Edits to a minibinder against bovine lymphotoxin-alpha

The target was lymphotoxin-alpha from Bos taurus.

Target sequence: LRGIGLTPSAAQPAHQQLPTPFTRGTLKPAAHLVGDPSTQDSLRWRANTDRAFLRHGFSLSNNSLLVPTSGLYFVYSQVVFSGRGCFPRATPTPLYLAHEVQLFSPQYPFHVPLLSAQKSVCPGPQGPWVRSVYQGAVFLLTRGDQLSTHTDGISHLLLSPSSVFFGAFAL

Starting binder sequence: GRYTDPAAARAAGARIKRALFERYPEHADDIISLPPFLLDNGDGSLTVIVAVFVPDEDDPDGYEVVPAVLRDEEELRRDLAEIRQ

In silico complex, binder last:
């Protein structure tokens, strides 16, 4: 990606400028979603706020990103879980937390996990705790593919734009 | 050579992010950045993926993505020089 959008031109053009990673000629799809803090029983993604966006063909529908063009994408998501402590009990019980990014392709009638992570906290006594999950990888996606997430531990999400996000951009 | 030490790879990502923030000082309060991501290439080497999202004043949709994909120190040096021009 180091050469994104730059083509050396020795011949003519009036745009002999300093090279930059960011160029106007690149119309690559990109999306960055944040969690909706107003919902406590589900993780709903938002693009219609500051610090979130949909660019160059990406759309958000049914809590899923719709891939606008085939190509290689970096797909990523972060969630942060927190709690006030682990209450001592006669029968220790771990708290299991999970976050998964899934692919739904129109050619196949099922979701496929792309990125999956789990954390456990407790049962040992401890004070306030925080656990983060940041996942990403490069995938070859097809136009019309849908990216979505699944999360266990919704009630522990620390819903702020810098903590909980989900996105993809073309490489 | 290619990055093989996670600490060195993270440091390279941090240097690119710092350079990008310095490159767009008029947007310093509004830039959004991803934590650097270390991609395991499967052969013992690592690729660093870095992205910042810079406000686009010409488009009410808001942001453009400025990515960097770094595999070795030469790519880091070249990208830093490009950013700082």
């Amino acid at each position: 990606l180091r050469g994104i959008g730059l083509t050396p031109s020795a011949a003519q053009p009036a745009h002999q400028q300093l090279p930059t990673p960011f160029t106007r000629g690149t119309l690559k799809p990109a999306a960055h979603l944040v969690g909706d803090p107003s919902t406590q029983d589900s993780l709903r993604w938002r693009a219609n706020t500051d610090r979130a966006f949909l660019r160059h063909g990406f759309s958000l529908s049914n809590n899923s990103l719709l891939v606008p063009t085939s190509g290689l994408y970096f797909v990523y998501s972060q969630v942060v879980f927190s709690g006030r402590g682990c209450f001592p009990r006669a029968t220790p019980t771990p708290l299991y937390l999970a976050h998964e990014v899934q692919l739904f392709s129109p050619q196949y009638p099922f979701h496929v996990p792309l990125l999956s992570a789990q954390k456990s906290v407790c049962p040992g006594p401890q004070g306030p705790w925080v656990r983060s999950v940041y996942q990403g990888a490069v995938f070859l996606l097809t136009r019309g593919d849908q990216l979505s997430t699944h999360t266990d531990g919704i009630s522990h999400l620390l819903l702020s734009p810098s903590s909980v996000f989900f996105g993809a951009f073309a490489l | 050579g290619r990055y093989t030490d996670p600490a060195a790879a993270r440091a390279a990502g941090a240097r690119i992010k710092r350079a990008l923030f310095e490159r767009y000082p008029e947007h310093a309060d509004d830039i959004i950045s991803l934590p650097p991501f270390l991609l395991d290439n499967g052969d013992g080497s690592l690729t660093v993926i870095v992205a910042v999202f810079v406000p686009d004043e010409d488009d009410p949709d808001g942001y453009e993505v400025v990515p960097a994909v770094l595999r070795d120190e030469e790519e880091l040096r070249r990208d830093l020089a490009e950013i700082r021009q």

All structures and binding outcomes described here were inferred by computation, not observed in experiments.

Trial 1. The starting binder received P35I, R78D and D79Q. Loop residue P35 lay against target Y134 and hydrogen-bonded to it through the backbone, while R78 and D79 in helix 2 had no stable contacts. The edits were predicted to be neutral and were not kept. I35 preserved the Y134 contacts, suggesting that they did not require proline, and Q79 reached target P21 and F22.

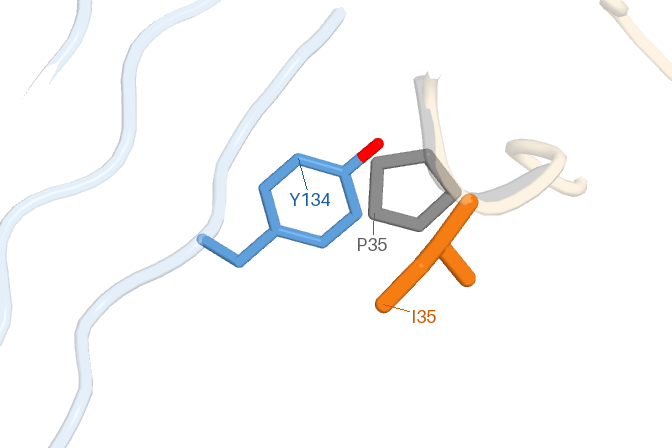
P35I beside target Y134, with the old binder overlaid on the new pose (old side chain gray, new orange, target residues blue). The close-ups each come from a single predicted structure, whose polar contacts are dashed; the description keeps to bonds found in a majority of the models.

Trial 2. P67F replaced a strand 4 proline that rested on target F169. The design ranked higher and became the running best. F67 touched target L171 as well as F169. The larger ring probably covered this hydrophobic patch better, and removing proline also freed a backbone NH for possible strand pairing.

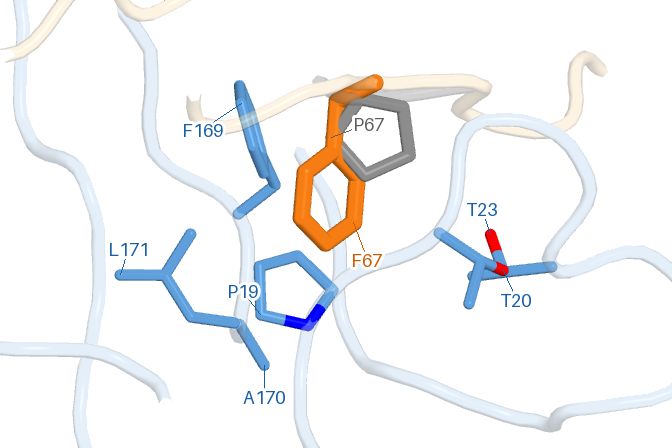
P67F with target P19, T20, T23, F169, A170 and L171.

Trial 3. A68S, R71Q and D79S were combined. A68 in strand 4 had no stable contact, loop residue R71 grazed target T7 and S9, and D79 lay on target P21. Ranking slightly higher, this became the running best. S68 brushed target P21 and F22, Q71 had no lasting partner, and S79 stayed on P21. A new backbone hydrogen bond between binder V65 and target G25 may have helped, but no single edit could be credited.

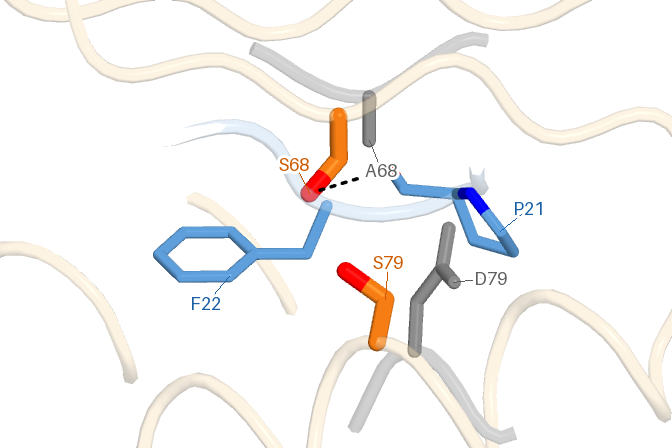
D79S and A68S near target P21 and F22.

Trial 4. L34M, F37Y and V69F altered strands 1, 2 and 4. L34 contacted target Y76 and F165, F37 covered target F74 and Y134 to G136, and V69 touched target L18 while pairing with the backbone of P21. The set was predicted to be severely damaging and was discarded. No reliable pose emerged, leaving the cause unresolved.

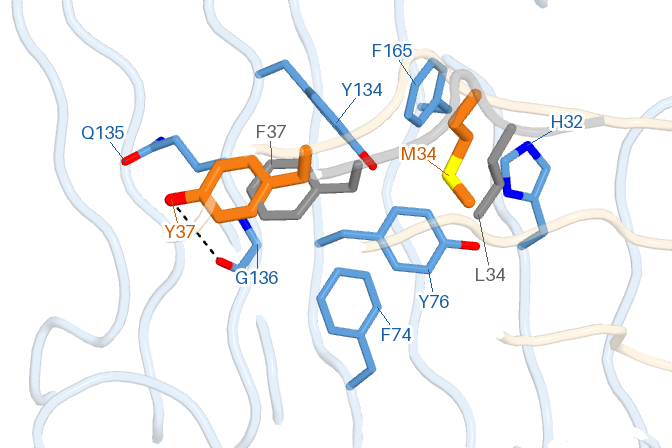
F37Y and L34M with target H32, F74, Y76, Y134 to G136 and F165.

Trial 5. The edits were I32H, E64N and L70M. I32 in strand 1 touched target H32, R51 and F53. In strand 4, E64 formed a salt bridge with target R55 and a hydrogen bond with H56, while L70 grazed target P21. The rank was essentially unchanged, and the running best stood. Binder H32 and N64 hydrogen-bonded to the target's R51 backbone and R55, respectively, perhaps offsetting lost packing and charge pairing.

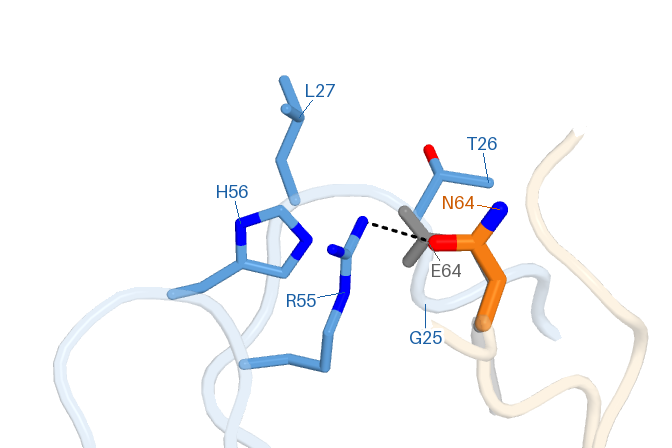
E64N with target G25, T26, L27, R55 and H56.

Trial 6. I49V in strand 3, D59E in a loop and E75D in helix 2 changed residues that met target F74, R55 and P21, respectively. They were predicted to be tolerated but were not adopted. V49 still reached F74, E59 touched R55 without the former salt bridge, and D75 added a hydrogen bond to target H15. These small gains and losses may have cancelled.

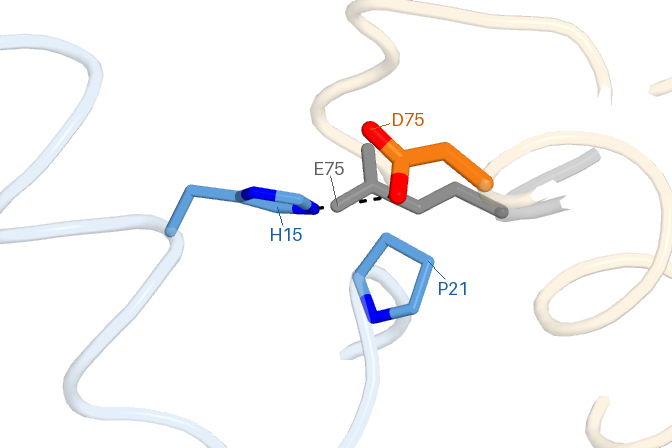
E75D near target H15 and P21.

Trial 7. D29Q accompanied A51F and F53V in strand 3. Loop residue D29 skimmed target R51, A51 touched target F169, and binder F53 sat among target H32, F53, Y76 and F169. The variant ranked lower than the running best and was dropped. F51 reached target F74, Y76 and F169, but V53 lost Y76 and F169, and the pose shifted. Moving the ring along the strand may have spoiled the fit to this aromatic surface.

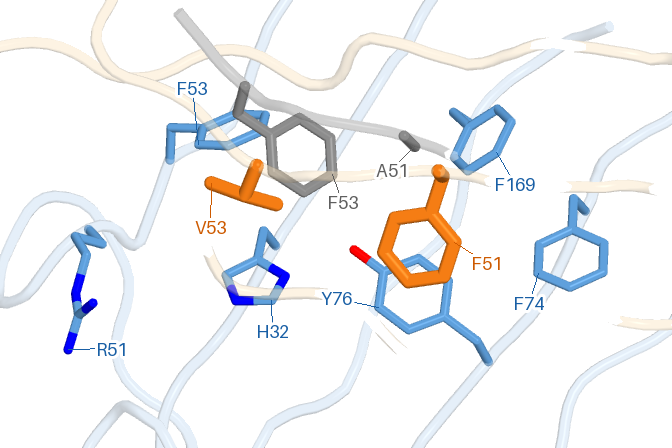
F53V and A51F with target H32, R51, F53, F74, Y76 and F169.

Trial 8. L34I was tested with the loop edits I31F and G42D. L34 lay on target Y76 and F165, the I31 backbone bonded to target R51, and G42 had no stable partner. The combination was predicted to be deleterious and was rejected. F31 and I34 retained those contacts, and D42 reached target T7. Binder V69 lost its backbone bond to target P21, but contacts at the edited sites did not explain the decline.

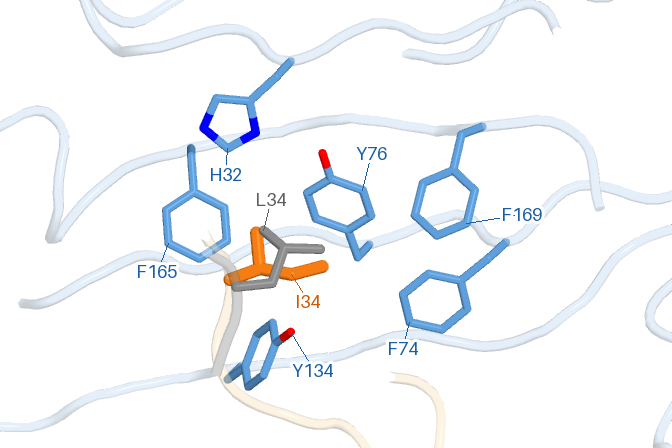
L34I with target H32, F74, Y76, Y134, F165 and F169.

Trial 9. F37G, V65P and S79A were made together. F37 covered target F74 and Y134 to G136, V65 in strand 4 bonded to target G25 and touched A30 and F169, and S79 met target P21. The design ranked level with the running best, which was retained. G37 only grazed F74, while P65 kept the G25 bond and A79 stayed on P21. New contacts, including binder L39 with target V138, may have compensated for the missing ring.

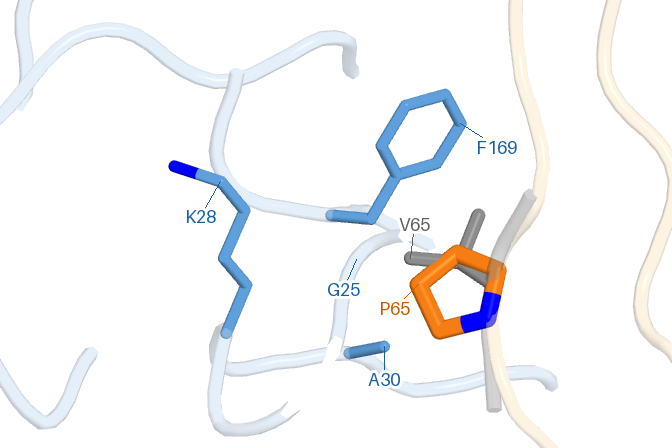
V65P with target G25, K28, A30 and F169.

Trial 10. E64D alone shortened the side chain that engaged target R55 and H56. Predicted to be neutral, it was not carried forward. D64 kept the R55 salt bridge and exchanged H56 for target T26, suggesting that either acid could serve here.

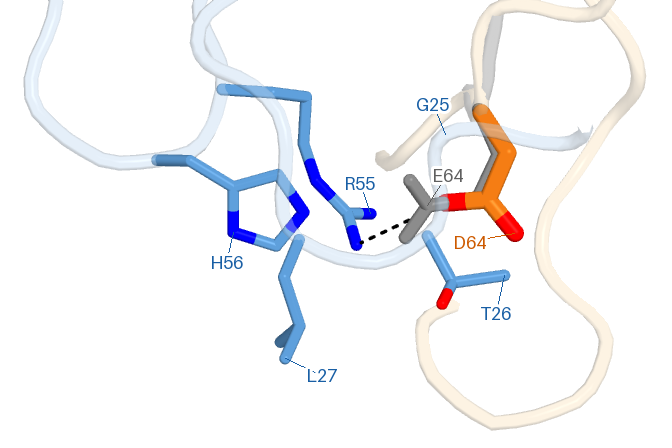
E64D with target G25, T26, L27, R55 and H56.

Trial 11. F67P, S68A and S79D restored starting residues. F67 paired with the backbone of target T23 and touched T23, K28, F169 and L171; S68 brushed target P21 and F22, and S79 lay on P21. The design ranked lower and was set aside. In a shifted pose, P67 retained only F169, A68 grazed target L18, and D79 had no stable contact. Proline cannot donate a backbone hydrogen bond, which probably contributed, in keeping with trial 2.

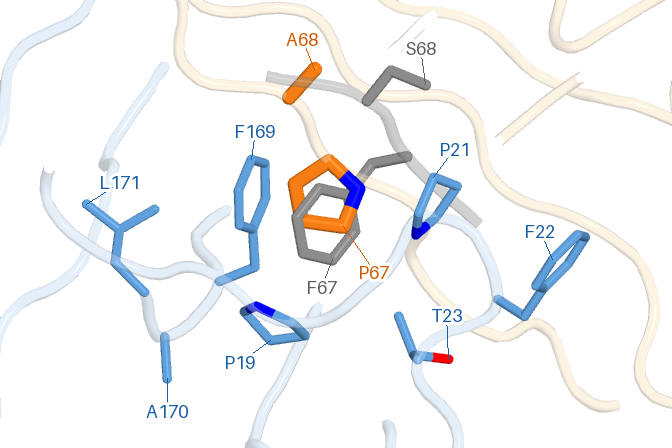
F67P and S68A with target P19, P21 to T23 and F169 to L171.

Trial 12. F37R was combined with E64D and V65P. F37 lay over target F74 and Y134 to G136, E64 engaged target R55 and H56, and V65 met target G25, A30 and F169. The set was predicted to be slightly advantageous and gave the new running best. R37 lay against F74 and hydrogen-bonded to the G136 backbone, D64 formed salt bridges with target R24 and R55, and P65 preserved the G25 bond. The added polar contacts may explain the gain, although E64D alone had been neutral.

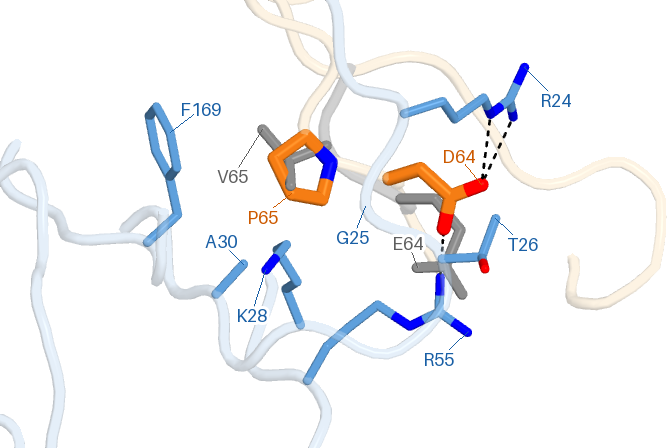
V65P and E64D with target R24 to T26, K28, A30, R55 and F169.

Trial 13. L34A, F53L and P65I changed residues facing the target's aromatic surface. L34 touched target Y76 and F165, binder F53 met target H32, F53, Y76 and F169, and P65 lay on target G25, A30 and F169. This variant ranked far lower and was discarded. It could not be placed reliably. Smaller side chains at 34 and 53 may have left the interface underpacked, but the edits were not separated.

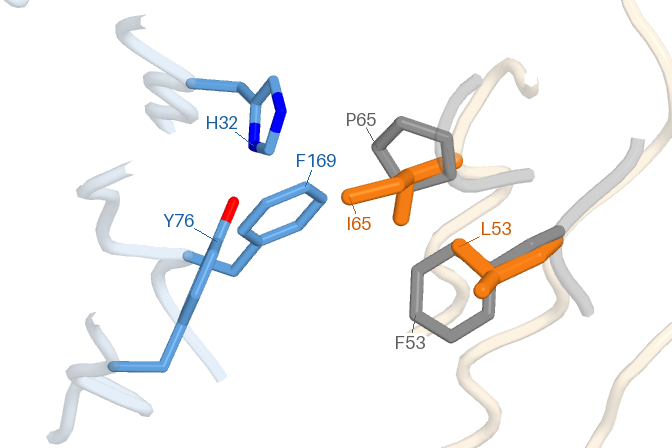
P65I and F53L with target H32, Y76 and F169.

Trial 14. The binder received I32T, D40F and Q71Y. I32 contacted target H32, R51 and F53, D40 in strand 2 had no stable partner, and Q71 now hydrogen-bonded to target H15. The edits were predicted to be damaging and were not kept. T32 retained only R51, F40 skimmed target I4 to L6, and Y71 met target T7. Binder residues 29 to 31 lost their backbone bonds to R51, so a loosened loop was one plausible cause.

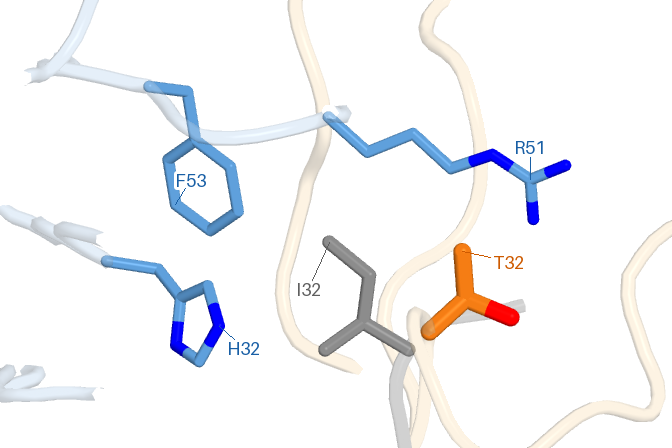
I32T beside target H32, R51 and F53.

Trial 15. D64F, F67T and I83F were introduced. D64 paired with target R24 and R55, F67 engaged target T23, F169 and L171, and I83 in helix 2 rested on target F22. The combination was predicted to be strongly deleterious and was rejected. No dependable pose was obtained. Removing both the charge at 64 and the ring at 67 may have undermined strand 4's fit to the target.

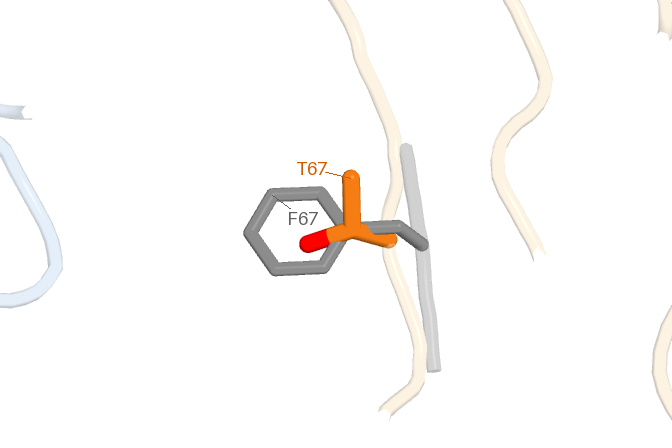
F67T, with the old binder overlaid on the new pose.

Trial 16. S68A removed a hydroxyl from a residue that now hydrogen-bonded to the backbone of target P21. The rank hardly moved, and serine was retained. A68 made only glancing contact with target P21 and F22, suggesting that the bond contributed little.

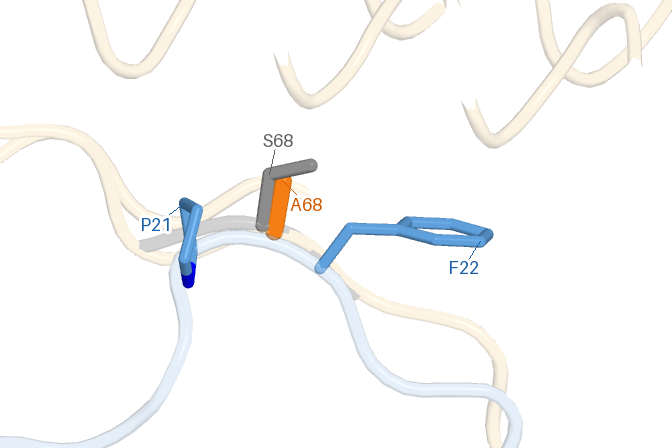
S68A near target P21 and F22.

Trial 17. E82W enlarged a helix 2 residue lying against target F22. It was predicted to be tolerated but was not adopted. W82 touched target T20 as well as F22, so extra coverage here apparently brought no net benefit.

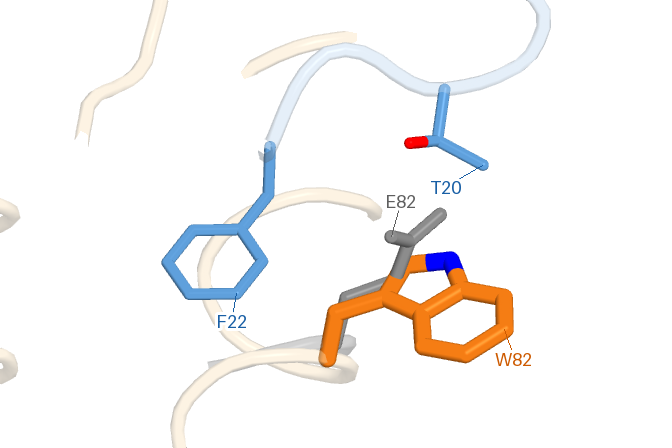
E82W beside target T20 and F22.

Trial 18. P65V, V66A and S68A all fell in strand 4. P65 met target G25, A30 and F169, V66 touched target F22 and R24, and S68 bonded to target P21. The predicted effect was neutral, leaving the running best in place. V65 kept the G25 backbone bond and the F169 contact, and both alanines lay on F22. Backbone pairing may have mattered more than these particular side chains.

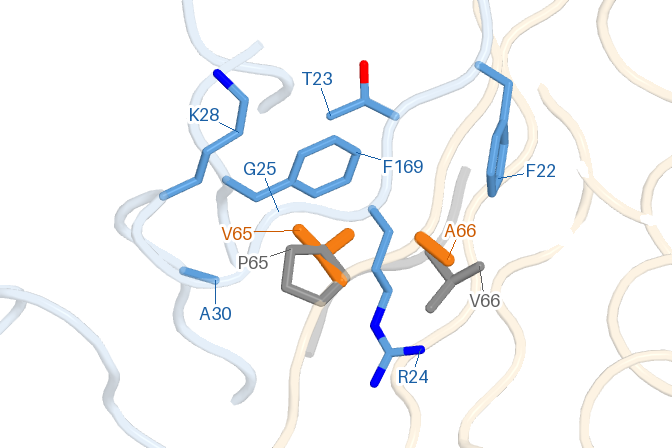
P65V and V66A with target F22 to G25, K28, A30 and F169.

Trial 19. The edits were L20F, N41S and I83L. L20 in helix 1 grazed target F22, I83 rested on it, and loop residue N41 had no stable contact. The design ranked about the same and was not kept. F20 and L83 both lay against F22, and the S41 backbone bonded to target H15. Loss of the backbone bond between binder V69 and target P21 may have offset these gains.

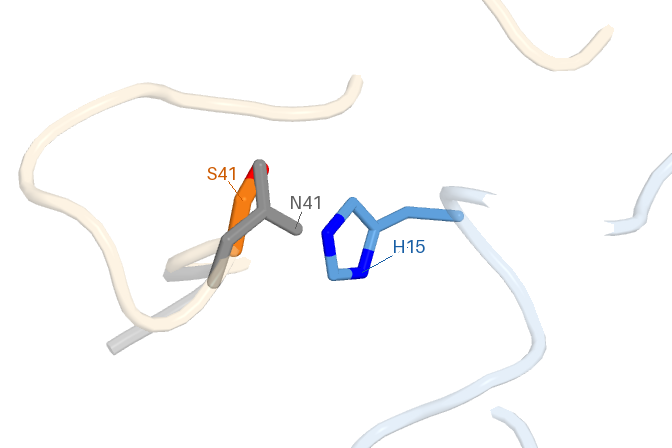
N41S beside target H15.

The overall best design came from trial 12. It carried F37R, E64D, V65P, P67F, A68S, R71Q and D79S, ranked far higher than the start, and had a confidently predicted interface.

Final binder sequence: GRYTDPAAARAAGARIKRALFERYPEHADDIISLPPRLLDNGDGSLTVIVAVFVPDEDDPDGYDPVFSVLQDEEELRRSLAEIRQ

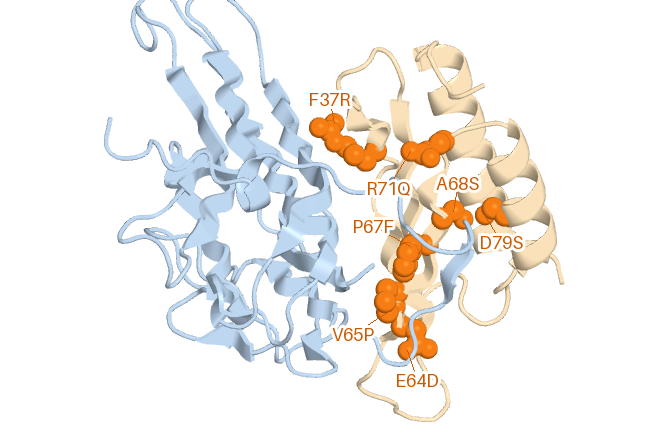
The final complex, with the target pale blue, the binder pale orange and side chains that differ from the start as orange spheres.

The predictions favored a binder that covered the target's aromatic strands with hydrophobic side chains. The clearest evidence was for phenylalanine at binder position 67, against target F169 and L171. Binder L34 on target Y76 and F165, and binder F53 among target H32, F53, Y76 and F169, also appeared worth preserving: every variant that altered either ranked lower, although all carried other edits.

Around this core, the models favored backbone hydrogen bonds from binder positions 65, 67 and 69 to target G25, T23 and P21, and from positions 29 to 31 to target R51. Position 64 accepted an acid or asparagine near target R55, and position 65 accepted valine or proline. Arginine suited position 37 near target F74 and G136, where a ring seemed dispensable. The predictions argued against proline at 67 and, less certainly, against smaller side chains at 34, 53 or 67, threonine at 32, and phenylalanine at 51 or 64. Added bulk around target F22 offered no predicted advantage.